# Fitting an antibody Fv to a CYTH domain-containing protein

A phenylalanine projects from a helix of the target, a CYTH domain-containing protein from Flavobacteriaceae, and meets the antibody's VL loops. The surrounding site combines leucine-rich surfaces with charged side chains.

Target sequence, possibly a single domain: MKFNWISEKEIDDSLKKFCIDLEYHLRPRITRFLMERLELECEGDFSSFYFDVDLTSEKLRIGPKTPLSLTQKIIFDFQSEFGTFTFPQPKPSI

Starting Fv: VH: QVQLVQSGAEVKKPGASVKVSCKAFGYTFTNHYLHWVRQAPGQGLEWVGWIDPYDGETNYAQKFQGRVTMTRDTSISTAYMELSRLRSDDTAVYYCARENQVFLILRIWGQGTMVTVSS VL: DIQMTQSPSSVSASVGDRVTIACRASESVSAFLNWYQQRPGKAPQLLIYAAVFLASGVPSRFSGSGSGTDFTLTINSLQPEDFATYYCQQAYSSPRTFGGGTKLEIK

Computed backbone of the complex, before any changes:
Amino acid sequence: MKFNWISEKEIDDSLKKFCIDLEYHLRPRITRFLMERLELECEGDFSSFYFDVDLTSEKLRIGPKTPLSLTQKIIFDFQSEFGTFTFPQPKPSI
Amino acid sequence: QVQLVQSGAEVKKPGASVKVSCKAFGYTFTNHYLHWVRQAPGQGLEWVGWIDPYDGETNYAQKFQGRVTMTRDTSISTAYMELSRLRSDDTAVYYCARENQVFLILRIWGQGTMVTVSS
Amino acid sequence: DIQMTQSPSSVSASVGDRVTIACRASESVSAFLNWYQQRPGKAPQLLIYAAVFLASGVPSRFSGSGSGTDFTLTINSLQPEDFATYYCQQAYSSPRTFGGGTKLEIK
Repeated sequence: MKFNWISEKEIDDSLKKFCIDLEYHLRPRITRFLMERLELECEGDFSSFYFDVDLTSEKLRIGPKTPLSLTQKIIFDFQSEFGTFTFPQPKPSI
Repeated sequence: QVQLVQSGAEVKKPGASVKVSCKAFGYTFTNHYLHWVRQAPGQGLEWVGWIDPYDGETNYAQKFQGRVTMTRDTSISTAYMELSRLRSDDTAVYYCARENQVFLILRIWGQGTMVTVSS
Repeated sequence: DIQMTQSPSSVSASVGDRVTIACRASESVSAFLNWYQQRPGKAPQLLIYAAVFLASGVPSRFSGSGSGTDFTLTINSLQPEDFATYYCQQAYSSPRTFGGGTKLEIK
């Protein structure tokens, strides 16, 4: 899986280190989430997954390069576990 | 609406125990760590520990190790913090707070529970 | 344990002033530094995360800076609702220690 870091502020060397350290914490949690839901479909290989971490908006999203068929299977559960919103968001992922 | 609702105020004698509850609303209870943070009157915030409601794993500040126990009941989306062998300097407001584990922030806080320990 | 030291412990200021609050960690916390505002009788509320990012819904007059051990919260053009106590917290390691707080009072 790959992470894309989005920020209106410049990502200097200090913030790069934060992103690396935060990604280290995120990978096991996201891997557990994917294993529980897509182990058989992906055969334990999640290299096709992209995640957008938007530091400015305080959001984690499944990135648009992720295959839509996989995104559709998990998007509701993903928003429930990793989303910052507390009520249903019927918005499509684009 | 995401909300944490805590149990009411408690008055205890030194040497007793207190158990504070924190009921979660509007989200999947097992998906987020709950932290406990206390504040003595006129003092700052002090981190007590966290619980993972998924499996009951806990982590406590050393100061509270051996006196604090954090538990949960997933069937009613409720976390508990029990503090034993109370002493007067345990008098504080006790907050539960939900972690956003993506950004490691305490976004949602309960209203606080006053625990008074007096002779 | 990582110790978090805030200064000053209190500040008197007027509406419209610019105020700066410092937070120092006893060892590096990278950018894992959050700022909370607490109004009297209320639970804390998140202002700043990752040292420099505004939490959703926080006014742009708040800003954070720093990394490693030295961090700053700045409030430009104070408003009446900004008179509160401010806490930094490190989220780098357990225990997730708070600073001692800075009380911002009306002059």

All structures and outcomes here come from a predictive model, with no binding measured. Numbering is sequential along each chain, and binder residues are marked VH or VL. Each variant is compared with the parent sequence, the best design so far.

## VL A to L at position 31

Problem: What does A to L at position 31 do in CDR-L1?

Solution: It gives a better predicted binder and is carried forward. VL A31 rests against only the target's helical phenylalanine, F18, whereas leucine also reaches target S14 and L15. The longer hydrophobic side chain probably fills space along the helix.

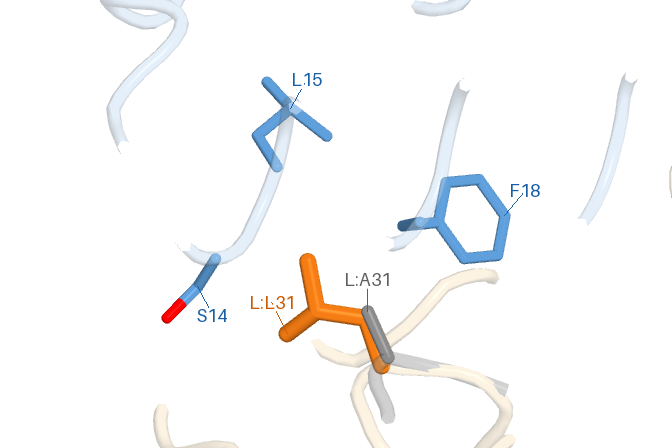
VL A to L at position 31, with the old side chain gray, the new one orange, and target S14, L15 and F18 blue. Dashes in these pictures mark polar contacts in a single prediction; the discussion ignores those that don't recur across predictions.

## VL L to V at position 54

Problem: Does L to V at position 54, in CDR-L2, matter?

Solution: The mutation is predicted to be harmless, but is not kept. VL L54 grazes target T56, while valine has no steady partner. Elsewhere, VH I108 gains contact with target F87, and VL S56 loses a hydrogen bond to the target's S57 backbone.

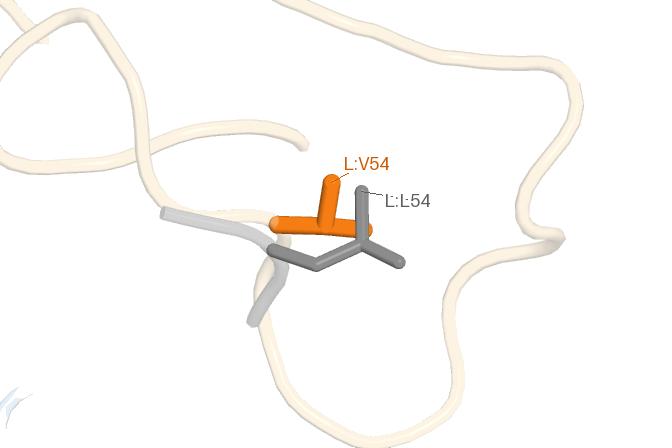
VL L to V at position 54, with no target residue close enough to draw.

## VL V to Q at position 52

Problem: How does V to Q at position 52 fare in CDR-L2?

Solution: The calculation has no real preference, so the parent sequence stays. Both residues lie against target K9, and the variant adds a backbone hydrogen bond there. VH V2 also meets target F85, but VL L31 leaves target S14, perhaps offsetting the gains.

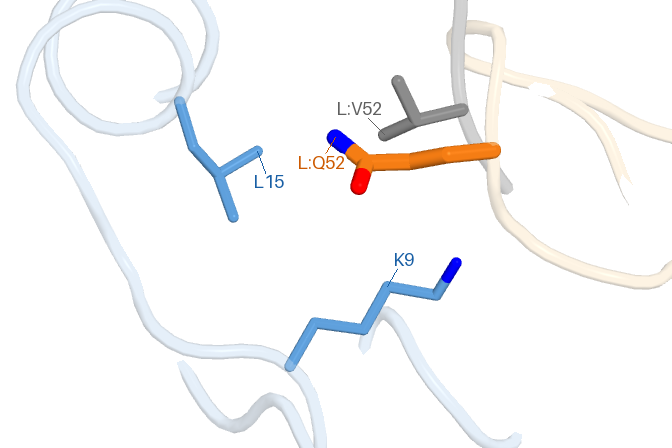
VL V to Q at position 52, beside target K9 and L15.

## VH Y to S at 54, R to T at 98, V to F at 102; VL F to E at 53

Problem: What happens when VH Y to S at position 54, R to T at 98 and V to F at 102 join VL F to E at 53?

Solution: The set is strongly disfavored by the calculation and is dropped. The model cannot place this variant reliably. In the parent sequence, VL F53 covers target S7, K9, L15 and L55, so glutamate may bring a charge against leucines. VH F102 may crowd target L26, L60 and F82, and VH S54 lacks the ring that met target R32. VH R98 had no steady contact. No single mutation can be blamed.

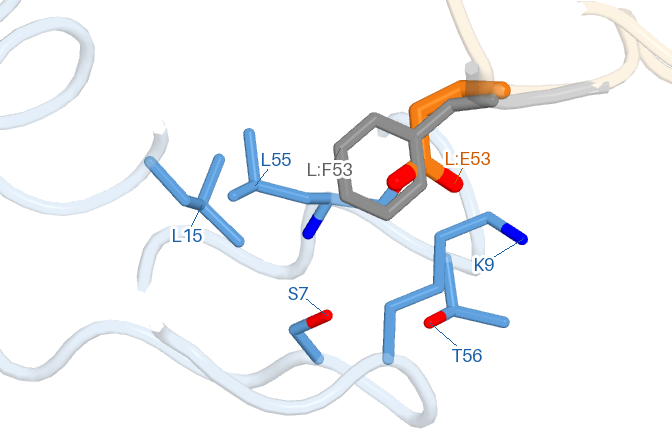
VL F to E at position 53, laid onto the earlier pose near target S7, K9, L15, L55 and T56.

## VH F to W at position 103

Problem: What follows from F to W at position 103, in CDR-H3?

Solution: The two are about equal by the score, and phenylalanine stays. Tryptophan retains the contacts with target V53, L55, E58 and K59 and adds target L22. There seems to be room for a larger ring, but no reward.

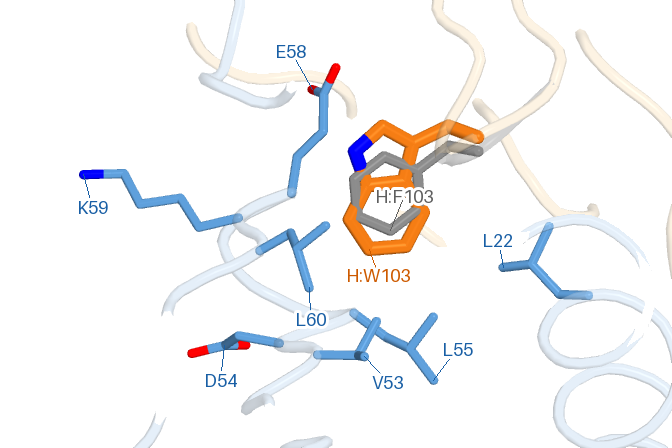
VH F to W at position 103, among target L22, V53, L55, E58 and K59.

## VL S to V at position 30

Problem: How does CDR-L1 respond to S to V at position 30?

Solution: This mutation is predicted to stabilize the complex and joins the parent sequence. Serine only skims target K17, F18 and D21, whereas valine settles against the first two. Its methyl groups plausibly suit the aromatic ring and the hydrocarbon stretch of the lysine.

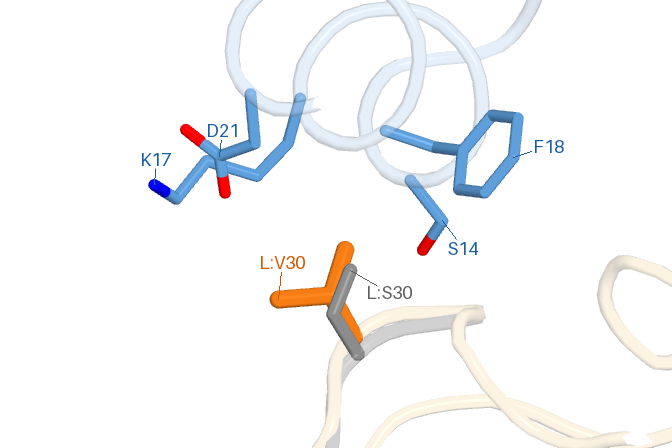
VL S to V at position 30, facing target S14, K17, F18 and D21.

## VH V to I at position 102

Problem: What is the effect of V to I at position 102, in CDR-H3?

Solution: The variant is a poorer predicted binder and is set aside. Isoleucine touches target L26, L60 and F82, just as valine does. However, VH Q101 loses contact with target R29, and VL S56 loses a hydrogen bond to target E58. In this background, the extra carbon may shift the fit.

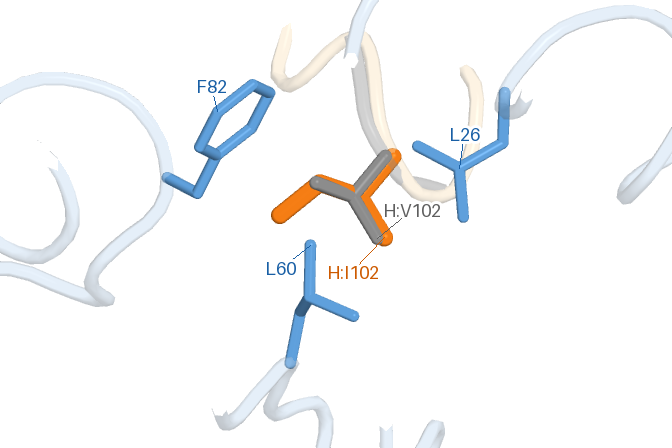
VH V to I at position 102, with target L26, L60 and F82.

## VL F to M at position 32

Problem: What comes of F to M at position 32, in CDR-L1?

Solution: It is predicted to be very harmful, so phenylalanine remains. VL F32 spans target F18, D21 and L22, while methionine keeps only the first. The loss spreads, as VL V30 leaves target F18, VH Y54 leaves target R32, and VL S56 loses a hydrogen bond to target E58. A flexible chain apparently cannot replace the broad, rigid ring.

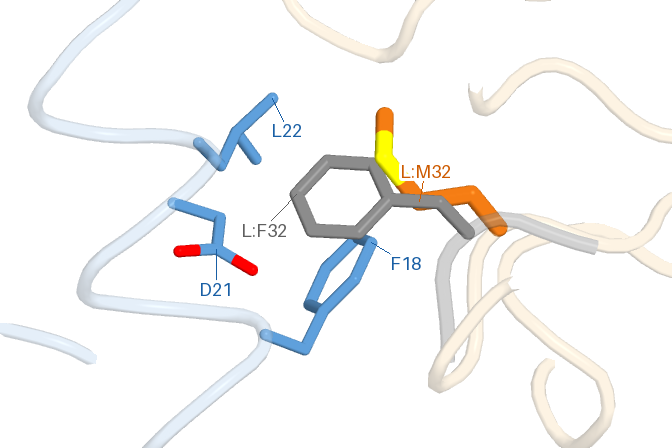
VL F to M at position 32, beside target F18, D21 and L22.

## VL V to L at position 30

Problem: How does V to L at position 30 compare?

Solution: Leucine is inferior by the score, and valine stays. Firm contact with target K17 and F18 gives way to glancing contact with target K17 and D21, and VL F32 loses target L22. Since serine also trails valine, this spot seems to need compact shape as well as hydrophobicity.

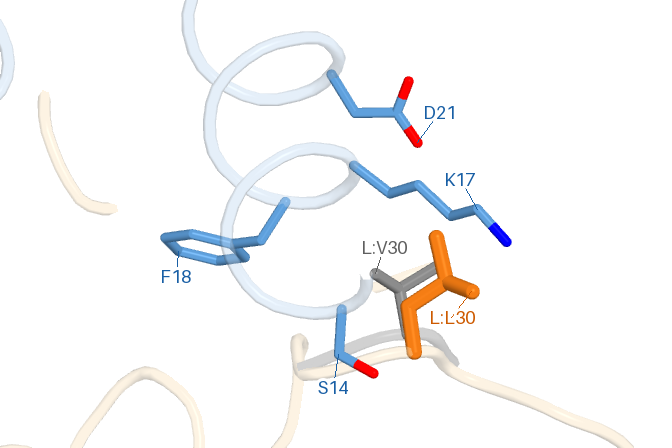
VL V to L at position 30, near target S14, K17, F18 and D21.

## VH F to H at position 103

Problem: What does F to H at position 103 do?

Solution: It is predicted to destabilize the complex greatly and is discarded. Phenylalanine lies against target V53, L55, E58 and K59, but the variant has no dependable pose to compare. Because tryptophan is tolerated, histidine is probably too polar or too small for this partly hydrophobic patch.

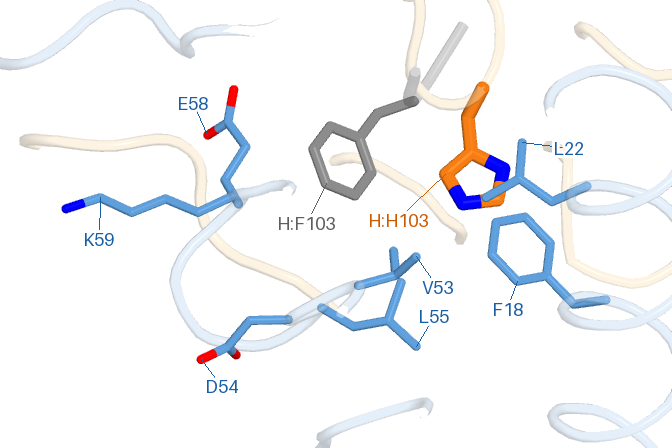
VH F to H at position 103, laid onto the earlier pose near target V53, L55, E58 and K59.

## VL S to G at position 93

Problem: Does S to G at position 93, in CDR-L3, make a difference?

Solution: Predicted binding is essentially unchanged, and serine is retained. Neither residue engages the target steadily.

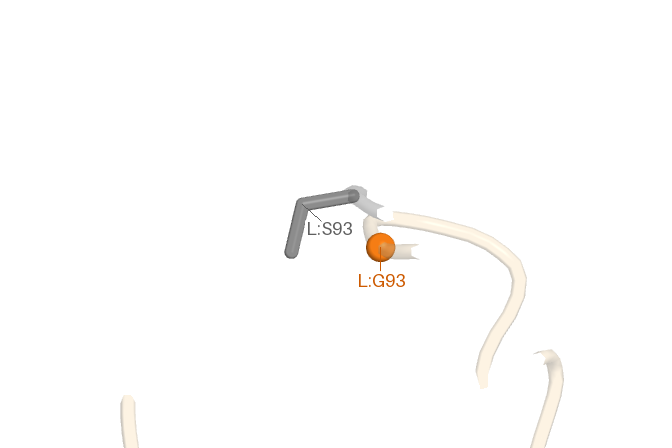
VL S to G at position 93, with no target residue within drawing range.

## VH Y to F at 33, N to D at 100; VL L to Q at 31, Y to F at 92

Problem: What results from VH Y to F at position 33 and N to D at 100, together with VL L to Q at 31 and Y to F at 92?

Solution: This is a far poorer predicted binder and is not kept. Its placement is uncertain. VL Q31 puts a polar amide where leucine covered target S14, L15 and F18, a plausible cost. The other replaced residues made only light contact, VH Y33 with target R29, VH N100 with target T84, and VL Y92 with target K17 and D21, but their effects cannot be separated.

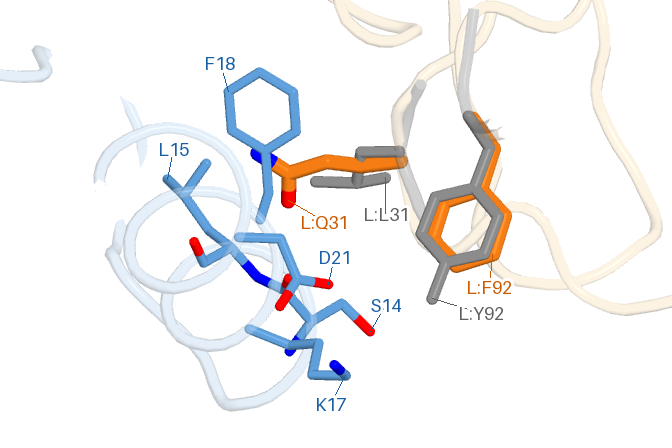
VL L to Q at position 31 and Y to F at 92, laid onto the earlier pose beside target S14, L15, K17, F18 and D21.

## VH L to P at position 104

Problem: How does CDR-H3 take L to P at position 104?

Solution: The calculation disfavors it, so leucine stays. VH L104 sits against target L22, which proline hardly reaches. VH E99 gains a salt bridge to target R29, VH Q101 trades packing there for a backbone hydrogen bond, and VH V102 swaps target F82 for F85. VH F103 loses target V53. Proline's constrained backbone probably reshapes the loop.

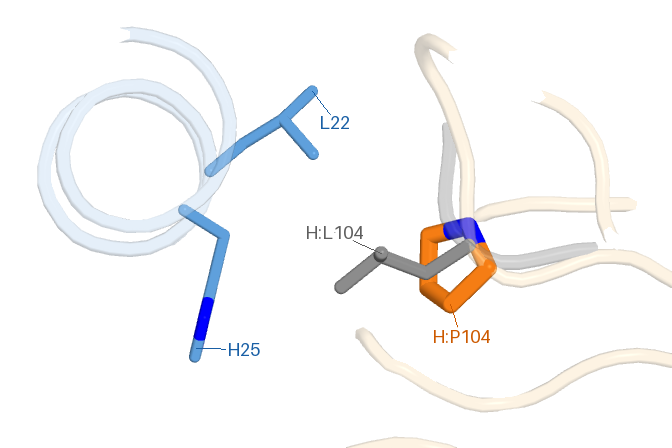
VH L to P at position 104, with target L22 and H25.

## VH Y to L at 33, V to I at 102, I to Y at 105; VL P to T at 95

Problem: What happens when VH Y to L at position 33, V to I at 102 and I to Y at 105 accompany VL P to T at 95?

Solution: The combination is superior by the score and becomes the parent sequence. VH I105 only brushes target E58, whereas tyrosine lies against it and forms a hydrogen bond, as suits a hydroxyl near a carboxylate. VH I102 keeps target L26, L60 and F82, VH L33 still grazes target R29, and VL position 95 remains without steady contact. VL S67 gains a hydrogen bond to target S14, while VH Q101 loses target R29 and VH F103 loses target K59. Since VH I102 alone was disfavored, the tyrosine is a tempting explanation, but no variant isolates it.

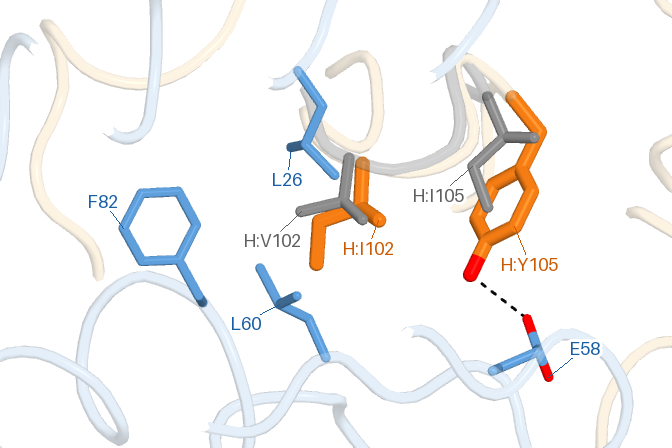
VH V to I at position 102 and I to Y at 105, with target L26, E58, L60 and F82.

## VL S to D at position 94

Problem: What does S to D at position 94 bring to CDR-L3?

Solution: It is predicted to be neutral and is not adopted. Neither side chain holds a target contact, so the charge presumably finds no partner.

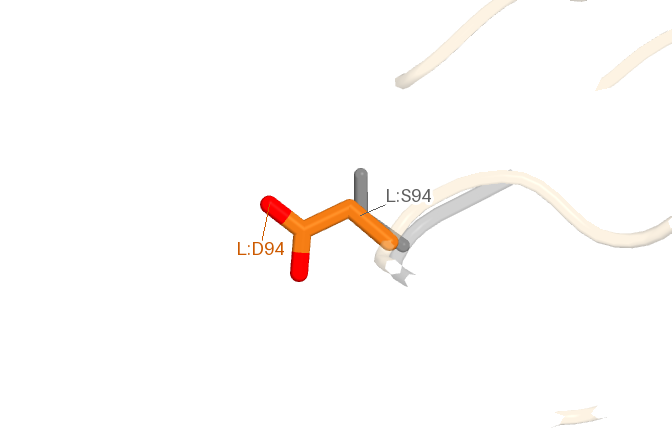
VL S to D at position 94, with no target residue near enough to show.

## VL V to I at position 29

Problem: How does V to I at position 29 fare in CDR-L1?

Solution: The variant is roughly level by the score, and valine stays. Unlike VL positions 30 to 32, this one makes no lasting target contact with either side chain.

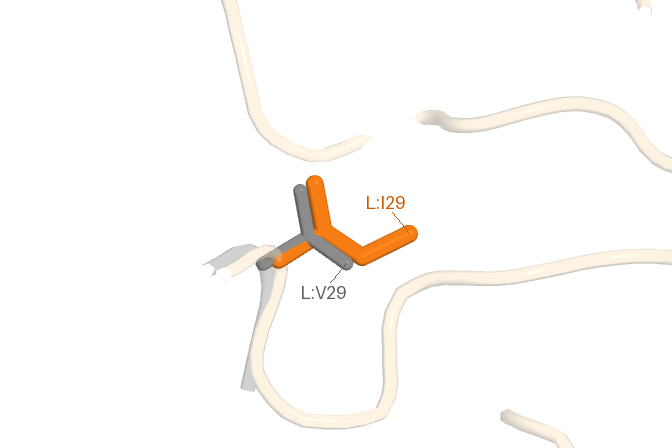
VL V to I at position 29, with no target residue close enough to appear.

## What the predictions favor

The best design carries VL V30, L31 and T95 with VH L33, I102 and Y105. It is a far better predicted binder than the start, with a confidently modelled interface.

Final Fv: VH: QVQLVQSGAEVKKPGASVKVSCKAFGYTFTNHLLHWVRQAPGQGLEWVGWIDPYDGETNYAQKFQGRVTMTRDTSISTAYMELSRLRSDDTAVYYCARENQIFLYLRIWGQGTMVTVSS VL: DIQMTQSPSSVSASVGDRVTIACRASESVVLFLNWYQQRPGKAPQLLIYAAVFLASGVPSRFSGSGSGTDFTLTINSLQPEDFATYYCQQAYSSTRTFGGGTKLEIK

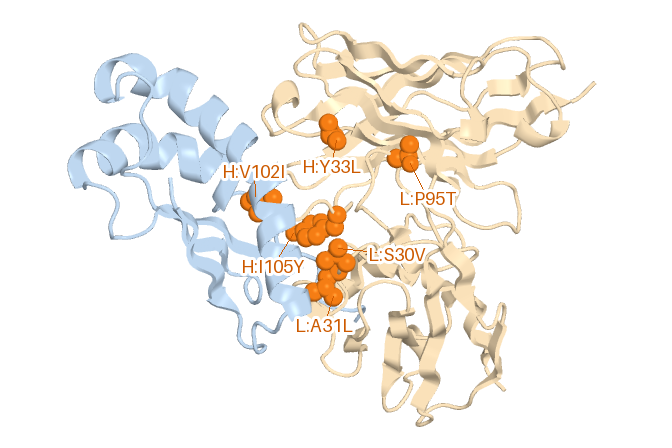
The final complex, with the target pale blue, the binder pale orange and side chains that differ from the start as orange spheres.

Around target F18, the predictions favor a closely fitted hydrophobic CDR-L1, with compact VL V30, longer VL L31 and aromatic VL F32. In CDR-H3, they favor a large aromatic at VH 103 against target V53 and L55, and leucine at VH 104 against target L22. VH 102 meets target L26, L60 and F82 with valine or isoleucine, depending on the accompanying mutations.

The final model also surrounds target E58 with hydrogen bonds from VH Y105 and VL S56 and a salt bridge from VH R107, while VL F53 covers target L15 and L55. None of these is tested alone.

The calculations argue against leucine at VL 30, methionine at VL 32, histidine at VH 103 and proline at VH 104. Polar replacements at VL 31 and 53 are also suspect, though that evidence comes only from combined mutations.